# Designing an antibody against an XRE family transcriptional regulator

Target, an XRE family transcriptional regulator: MPKLLRKGAGQPLRDAMSARGLSGPRLAEQTRRVDPAGRGVSPATIGRLTGTGKTARDACEMATAWWIAEALDEPLQSLFRMPTHSTATVER

Starting antibody Fv, numbered sequentially along each chain: VH: QVQLVQSGAEVKKPGASVKVSCKASGYDFTSSFMHWVRQAPGQGLEWMGRIAPKFGYTKYAPRLQDRVTMTRDTSTSTVYMELSSLRSEDTAVYYCARGNFFLKPKIYWGQGTTVTVSS VL: DVVMTQSPLSLPVTLGQPASISCKSSQSFMNEDNFIFVNWFQQRPGQSPRRLIYFNSTLDSGVPDRFSGSGSGTDFTLKISRVEAEDVGVYYCMQYVPRTYTFGQGTRLEIK

The two are predicted to dock like this:
Amino acid sequence: MPKLLRKGAGQPLRDAMSARGLSGPRLAEQTRRVDPAGRGVSPATIGRLTGTGKTARDACEMATAWWIAEALDEPLQSLFRMPTHSTATVER
Amino acid sequence: QVQLVQSGAEVKKPGASVKVSCKASGYDFTSSFMHWVRQAPGQGLEWMGRIAPKFGYTKYAPRLQDRVTMTRDTSTSTVYMELSSLRSEDTAVYYCARGNFFLKPKIYWGQGTTVTVSS
Amino acid sequence: DVVMTQSPLSLPVTLGQPASISCKSSQSFMNEDNFIFVNWFQQRPGQSPRRLIYFNSTLDSGVPDRFSGSGSGTDFTLKISRVEAEDVGVYYCMQYVPRTYTFGQGTRLEIK
Repeated sequence: MPKLLRKGAGQPLRDAMSARGLSGPRLAEQTRRVDPAGRGVSPATIGRLTGTGKTARDACEMATAWWIAEALDEPLQSLFRMPTHSTATVER
Repeated sequence: QVQLVQSGAEVKKPGASVKVSCKASGYDFTSSFMHWVRQAPGQGLEWMGRIAPKFGYTKYAPRLQDRVTMTRDTSTSTVYMELSSLRSEDTAVYYCARGNFFLKPKIYWGQGTTVTVSS
Repeated sequence: DVVMTQSPLSLPVTLGQPASISCKSSQSFMNEDNFIFVNWFQQRPGQSPRRLIYFNSTLDSGVPDRFSGSGSGTDFTLKISRVEAEDVGVYYCMQYVPRTYTFGQGTRLEIK
């Protein structure tokens, strides 16, 4: 399966977190609560997806995007998009 | 190995409520969503909602949200779907389904429970 | 609400021949966000539904490779390259819209 890409270099994600007063670690905790398996998304992964510098990453697994959207009670489409050419090799 | 066993057929009058159970085995009950999907006679499938069993977090189809309640009992690995204010249009086979429709793990379905609402 | 419209509703097919089932969504989600949250399900007579394809084109575990899914925008297609007797049943497309899952009305495949 192709990875999803964060919209707007992570700005919609950062905005949704800011609107809710959620830090990366708090969002990670909320993803563990909404993920039936209790695994959620790690703070490190959230940090990479919210970042703006050299360690930032645009791509994530579908499950990662799913639990972040659930935790924020946001449509997945407001935070992430599919790659334009459906390539699984899309980086950054 | 994964099994979902649903409660038996029900016959109800309009205005009553029905509660269908779905008992899970063969996997960690709290690790996956449980969905409810119904099918009226000769008709297609309709998604009703789902529950995350660990904390009881639910989402319901907007058309049913005023009449449907989903609960679980983790001690018996059982989810319940209750539909109130029954109408003849609610006559259907009700299925529970374990999984996430868009992620890799296979979806397992219960055998279905026939609910008949007759005036 | 999003409506998924399937065609044909009844599809008689000769054994060994190809079959094609169309599904159209009343709303386009692909052009804005490139999302392809479309699944295909099979329901054999007297059985519970079974996921065949998820995410437009990904075959589920144990599904023969004679099944394929494709599409974009509002138009999606399930194809069976060579129909076998075990393929008799009703086929449903389904789309995820953020608040719900919406099934098409179904296509009944029969061997003529």

All structures and binding effects here are computed predictions that still need experimental confirmation.

## Candidate 1

Problem: What are heavy-chain Phe33→Trp and light-chain Ile36→Val likely to do to binding?

Solution: Likely enhance it, so both enter the parent sequence. The larger Trp33 keeps target Pro36 and Trp67, reaches Trp66 and Glu70, and hydrogen-bonds to the Val34 backbone, which a phenylalanine ring cannot do. Val36 gives up a faint contact with target Met82. Tryptophan plausibly drives the gain, but neither mutation is tested alone.

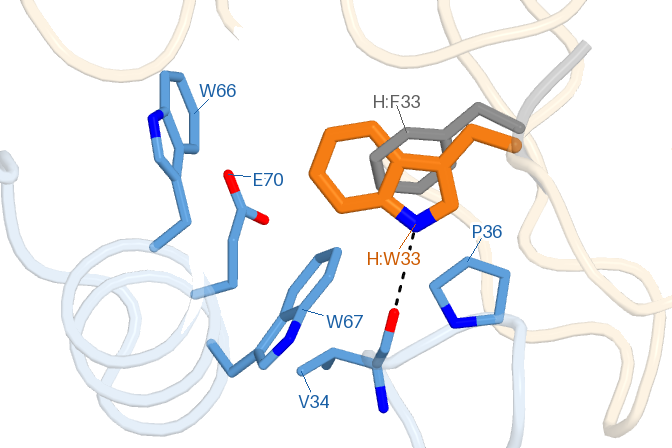
Heavy-chain Phe33→Trp, old side chain gray and new orange, with target Val34, Pro36, Trp66, Trp67 and Glu70 in blue. Dashes in these pictures mark polar contacts in a single prediction; the text follows the consensus of the predictions, so the two can differ.

## Candidate 2

Problem: Should I worry about heavy-chain Leu103→Gly with light-chain Phe55→Glu?

Solution: Yes, binding is predicted to worsen, and the parent sequence stays. Glycine loses leucine's packing on target Met62 and Ala63. Phe55 lies against target Met1, Pro2, Met62 and Met82, whereas glutamate only grazes the first two. Both mutations probably uncover hydrophobic surface.

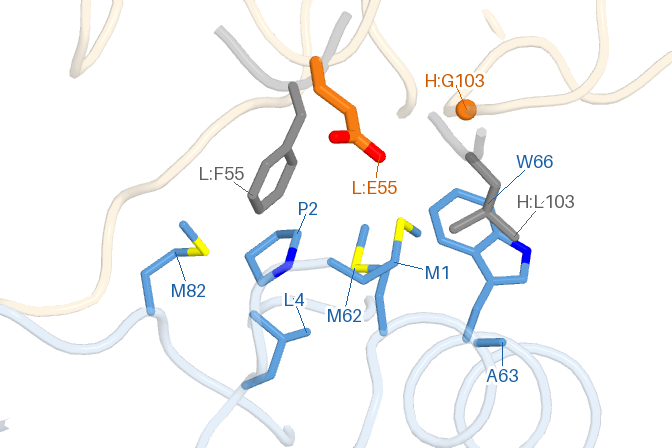
Light-chain Phe55→Glu and heavy-chain Leu103→Gly with target Met1, Pro2, Met62, Ala63 and Met82.

## Candidate 3

Problem: With heavy-chain Lys54→Leu and light-chain Tyr96→Ala, is binding stronger or weaker?

Solution: Weaker, by prediction. Tyr96 rests on target Trp66 and hydrogen-bonds to Glu70 and, through backbone, Gln77; alanine keeps none of this. Position 54 is peripheral either way, making the missing tyrosine the likelier cause.

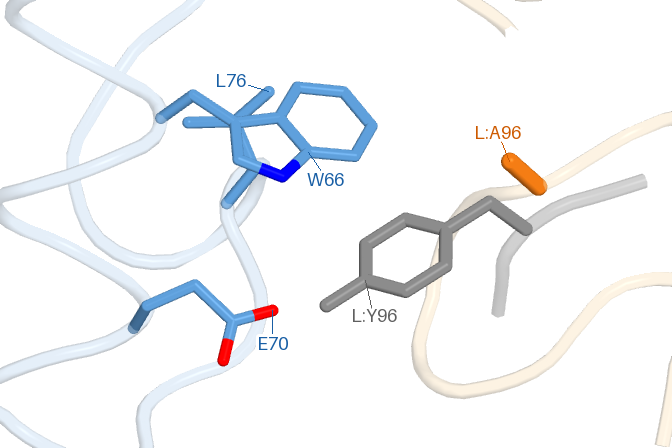
Light-chain Tyr96→Ala with target Trp66, Glu70 and Leu76.

## Candidate 4

Problem: How are heavy-chain Asn100→Ser and light-chain Tyr54→Leu likely to affect binding?

Solution: Likely very little, and neither is kept. Serine drops asparagine's glancing contacts with target Trp66 and Trp67, while leucine settles against target Met1, which tyrosine only brushes. These small changes may be unimportant or may cancel.

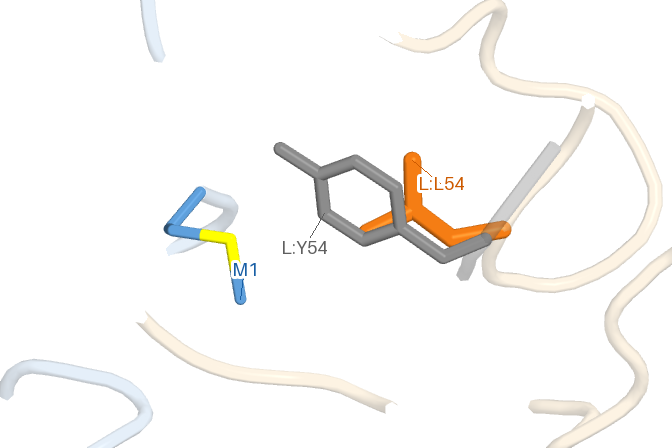
Light-chain Tyr54→Leu beside target Met1.

## Candidate 5

Problem: Are light-chain Asn34→Ser and Phe55→Glu cause for concern?

Solution: Yes, predicted binding falls. Position 34 makes no lasting contact before or after, but Glu55 retains only target Pro2, losing Met1, Met62 and Met82. A carboxylate seems a poor substitute for an aromatic ring among greasy methionines.

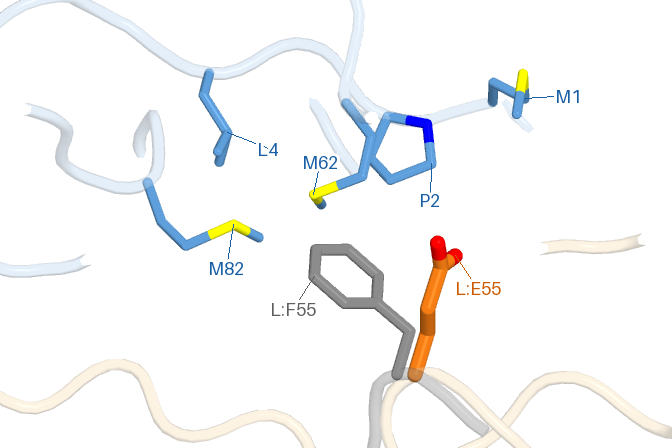
Light-chain Phe55→Glu with target Met1, Pro2, Leu4, Met62 and Met82.

## Candidate 6

Problem: Pick the word for binding with heavy-chain Asn100→Tyr and light-chain Arg99→Asp: stronger or weaker?

Solution: Far weaker, in the model. Arg99 forms a salt bridge and a backbone hydrogen bond with target Asp73; aspartate loses both and may repel that acid. The antibody shifts, and heavy-chain Trp33 loses its hold on target Val34, Pro36 and Trp67. Tyr100 only skims target Val34 and Glu70.

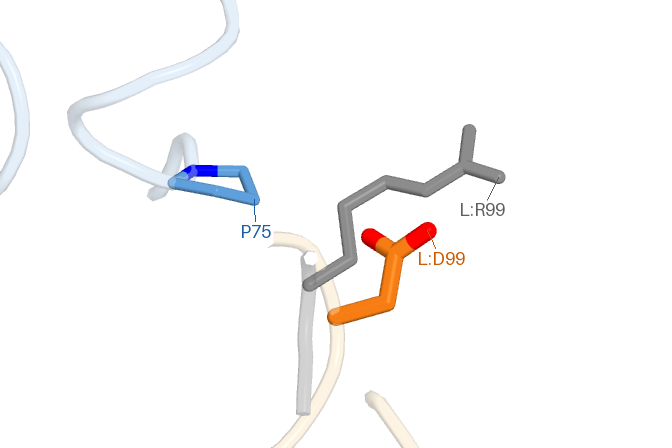
Light-chain Arg99→Asp near target Pro75, with the old binder laid onto the new pose.

## Candidate 7

Problem: What should we expect from heavy-chain Lys54→Leu with light-chain Arg99→Thr?

Solution: Binding is expected to diminish. Position 54 stays marginal, while threonine loses arginine's contacts with target Asp73 and Pro75. Light-chain Tyr96 also loses its hydrogen bond to target Glu70. Since threonine is neutral, removing arginine appears costly even without repulsion.

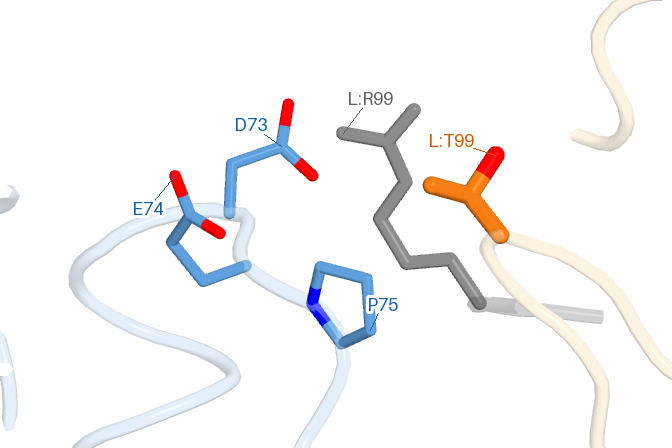
Light-chain Arg99→Thr with target Asp73, Glu74 and Pro75.

## Candidate 8

Problem: Should I worry about heavy-chain Arg50→Lys and Phe55→Ser?

Solution: No, predicted binding improves, and both join the parent sequence. Lysine preserves the salt bridge to target Glu70. Where phenylalanine only brushes target Arg33, serine nestles against it and hydrogen-bonds to its backbone. Heavy-chain Tyr57 gains a hydrogen bond to target Glu70, perhaps helping offset those lost by heavy-chain Trp33 and light-chain Tyr96.

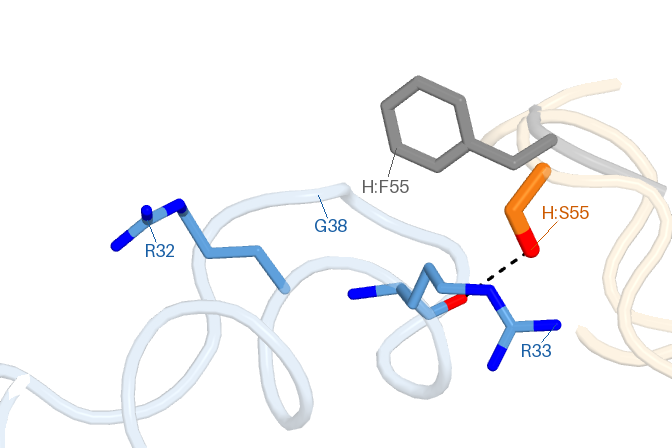
Heavy-chain Phe55→Ser with target Arg32, Arg33 and Gly38.

## Candidate 9

Problem: Do heavy-chain Trp33→Phe and Lys50→Arg make binding stronger or weaker?

Solution: Weaker, by prediction. The smaller ring keeps target Pro36 and Trp67 but loses Val34 and Glu70. Arginine still pairs with target Glu70, yet heavy-chain Tyr57 lets go of it, suggesting that the arrangement around this acid matters beyond charge alone.

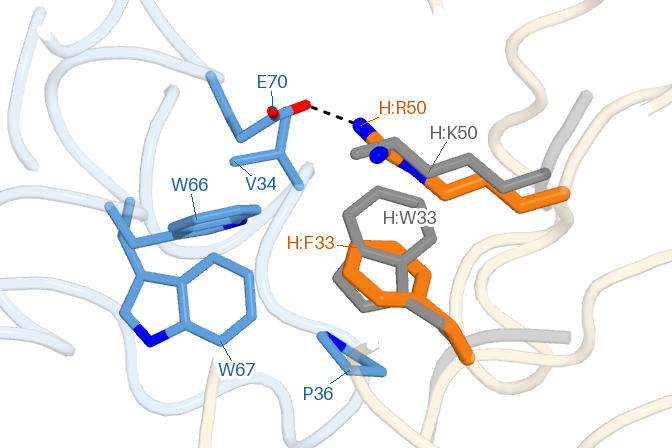
Heavy-chain Trp33→Phe and Lys50→Arg with target Val34, Pro36, Trp67 and Glu70.

## Candidate 10

Problem: What are heavy-chain Asn100→Tyr and light-chain Thr58→Lys likely to do to binding?

Solution: The predicted gain is large, and both are carried forward. Tyr100 trades asparagine's contact with target Trp66 for Pro36 and Trp67, rings that suit an aromatic partner. Lys58 reaches target Met1, which threonine does not. Either could contribute; Tyr100's poor showing in candidate 6 may reflect the accompanying Asp99.

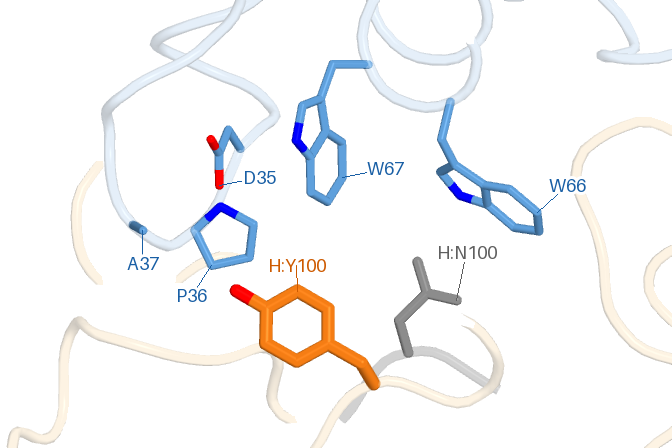
Heavy-chain Asn100→Tyr with target Pro36, Trp66 and Trp67.

## Candidate 11

Problem: Are light-chain Asn31→Asp and Phe55→Glu anything to worry about?

Solution: Yes, predicted binding drops sharply. Glu55 again abandons target Met1 and Met62. Position 31 has no stable contact either way, but nearby light-chain Asp33 loses its salt bridge to target Lys7, and light-chain Lys58 leaves Met1, possibly deepening the loss.

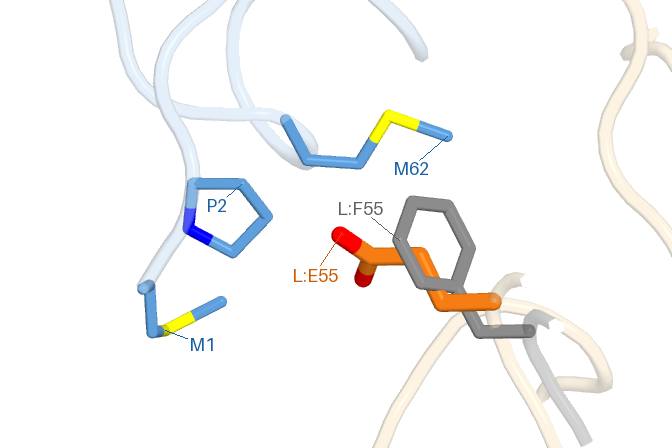
Light-chain Phe55→Glu with target Met1, Pro2 and Met62.

## Candidate 12

Problem: Heavy-chain Ala52→Leu plus light-chain Phe37→Ser: stronger or weaker binding?

Solution: Much weaker, as modelled. Leucine adds target Val34 to alanine's contact with Pro36, but serine loses phenylalanine's packing against target Met62, Trp66 and Leu76. A small polar side chain probably leaves a gap at this hydrophobic patch.

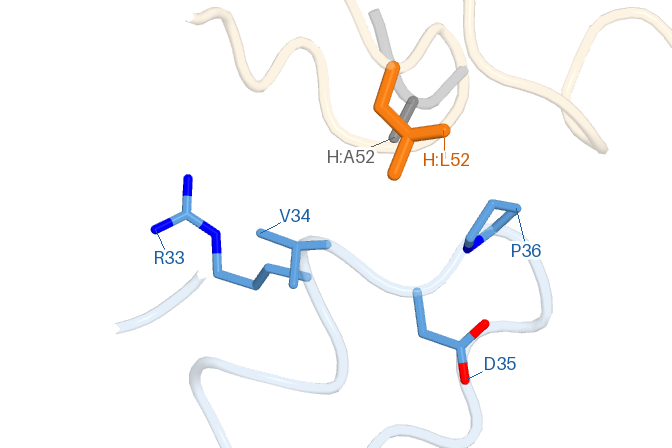
Heavy-chain Ala52→Leu with target Arg33, Val34, Asp35 and Pro36.

## Candidate 13

Problem: How are heavy-chain Trp33→Phe and light-chain Val97→Phe likely to affect binding?

Solution: They are predicted to enhance it, and both enter the parent sequence. Phe97 reaches target Gln77, where valine makes no lasting contact. Phe33 loses target Val34 but keeps Pro36 and Trp67. The new contact may outweigh that loss, or heavy-chain Tyr100 may now make tryptophan less necessary.

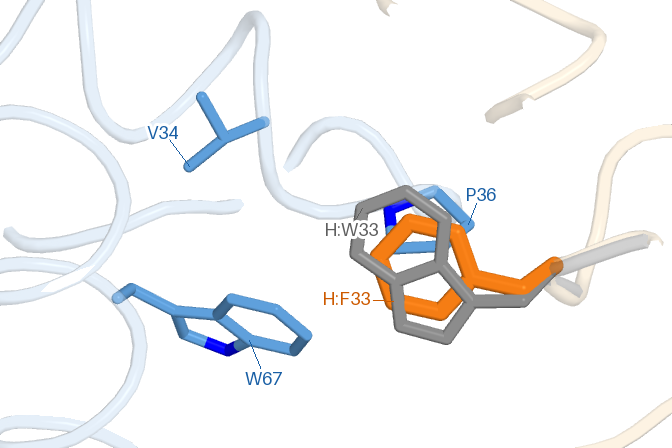
Heavy-chain Trp33→Phe with target Val34, Pro36 and Trp67.

## Candidate 14

Problem: Should heavy-chain Lys54→Arg and Tyr100→Asp worry me?

Solution: No, predicted binding is about equal, so the parent sequence stands. Arginine turns lysine's glancing contacts into hydrogen bonds with the backbone of target Pro36 and Ala37. Aspartate gives up tyrosine's packing on Pro36 and Trp67. Gain and loss may balance.

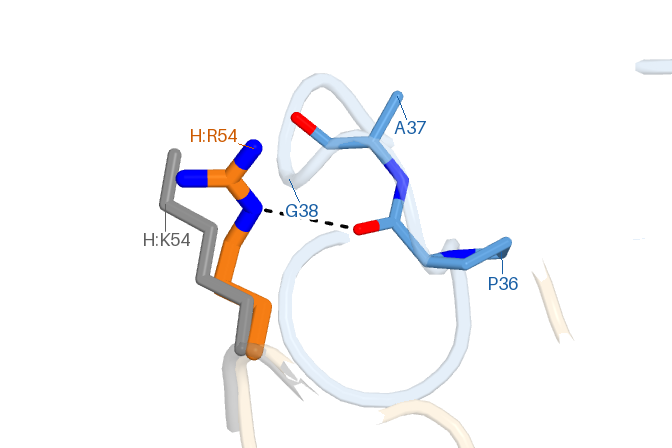
Heavy-chain Lys54→Arg with target Pro36, Ala37 and Gly38.

## Candidate 15

Problem: With heavy-chain Tyr57→Leu and Phe102→Tyr, is binding stronger or weaker?

Solution: Far weaker, by prediction. Leu57 still meets target Arg33 and Val34 but cannot hydrogen-bond to Glu70. Tyr102 stays on target Trp66, though its added hydroxyl could carry a cost of its own. New salt bridges from heavy-chain Lys59 to target Glu70 and Asp73 apparently fail to compensate.

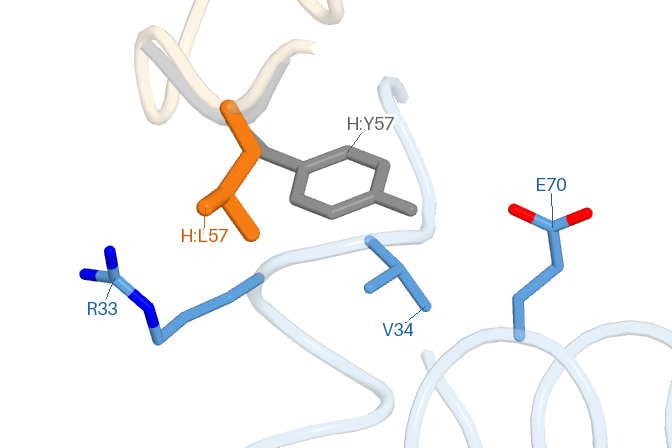
Heavy-chain Tyr57→Leu with target Arg33, Val34 and Glu70.

## Candidate 16

Problem: What are heavy-chain Ser32→Asp and light-chain Phe37→Glu likely to do?

Solution: They are expected to diminish binding greatly. Position 32 only grazes target Pro36 either way, while Glu37 loses target Met62, Trp66 and Leu76. Serine loses the same contacts in candidate 12, pointing to the missing ring as the shared cause.

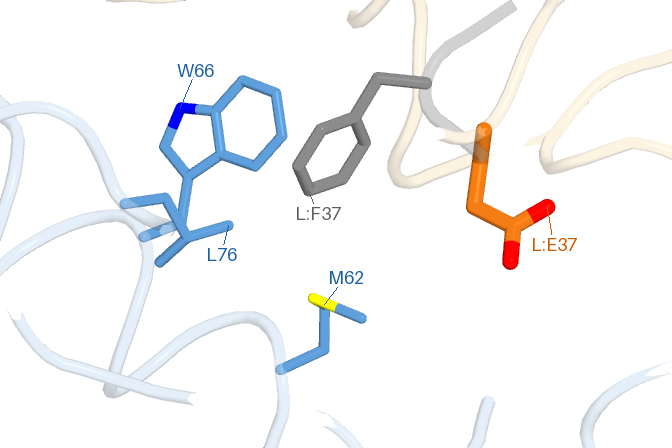
Light-chain Phe37→Glu with target Met62, Trp66 and Leu76.

## Candidate 17

Problem: Are heavy-chain Tyr57→Thr and Phe102→Glu cause for concern?

Solution: Yes, binding is predicted to worsen greatly. The short threonine loses target Glu70 and scarcely reaches Arg33 and Val34. Glu102 still touches target Trp66, but probably pays to bury a charge where an aromatic ring sat.

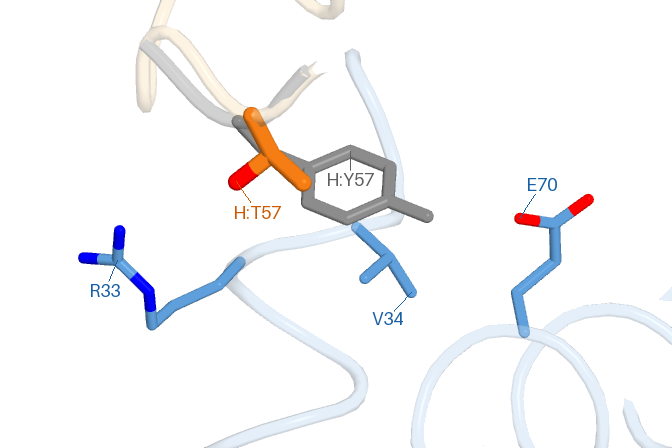
Heavy-chain Tyr57→Thr with target Arg33, Val34 and Glu70.

## What this target wants

Candidate 13 is the best design, predicted to bind far better than the start. It carries heavy-chain Arg50→Lys, Phe55→Ser and Asn100→Tyr, with light-chain Ile36→Val, Thr58→Lys and Val97→Phe.

Final sequence: VH: QVQLVQSGAEVKKPGASVKVSCKASGYDFTSSFMHWVRQAPGQGLEWMGKIAPKSGYTKYAPRLQDRVTMTRDTSTSTVYMELSSLRSEDTAVYYCARGYFFLKPKIYWGQGTTVTVSS VL: DVVMTQSPLSLPVTLGQPASISCKSSQSFMNEDNFVFVNWFQQRPGQSPRRLIYFNSKLDSGVPDRFSGSGSGTDFTLKISRVEAEDVGVYYCMQYFPRTYTFGQGTRLEIK

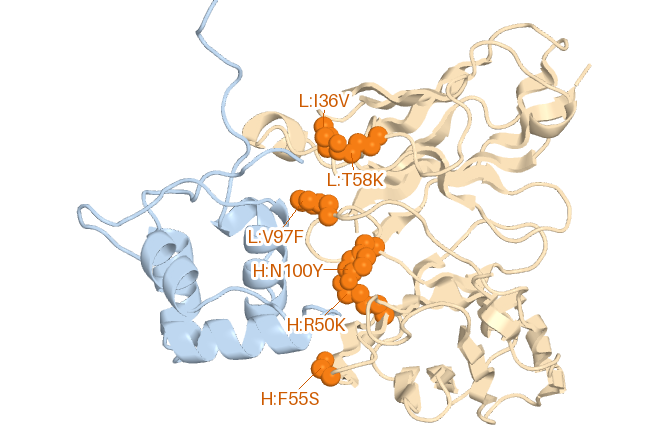
The final complex, target pale blue and binder pale orange, with side chains that differ from the start as orange spheres.

The predictions favor hydrophobic, mostly aromatic cover over target Met62, Trp66 and their neighbors, supplied by light-chain Phe37, Phe55 and Tyr96 and heavy-chain Phe102 and Leu103. Light-chain Phe35 also packs broadly but is never varied. Rings at heavy-chain 33 and 100 suit target Pro36 and Trp67, while light-chain Lys58 and Phe97 reach target Met1 and Gln77.

The target's acids appear to want positive charges or hydrogen-bond donors: light-chain Arg99 for Asp73, and heavy-chain Lys50 and Tyr57 for Glu70. A small polar residue at heavy-chain 55 suits the backbone of target Arg33.

The predictions disfavor glutamate at light-chain 37 and 55 or heavy-chain 102, and smaller side chains at light-chain 37, 96 and 99 or heavy-chain 57 and 103. Because every candidate pairs two mutations, each single-position preference remains an inference.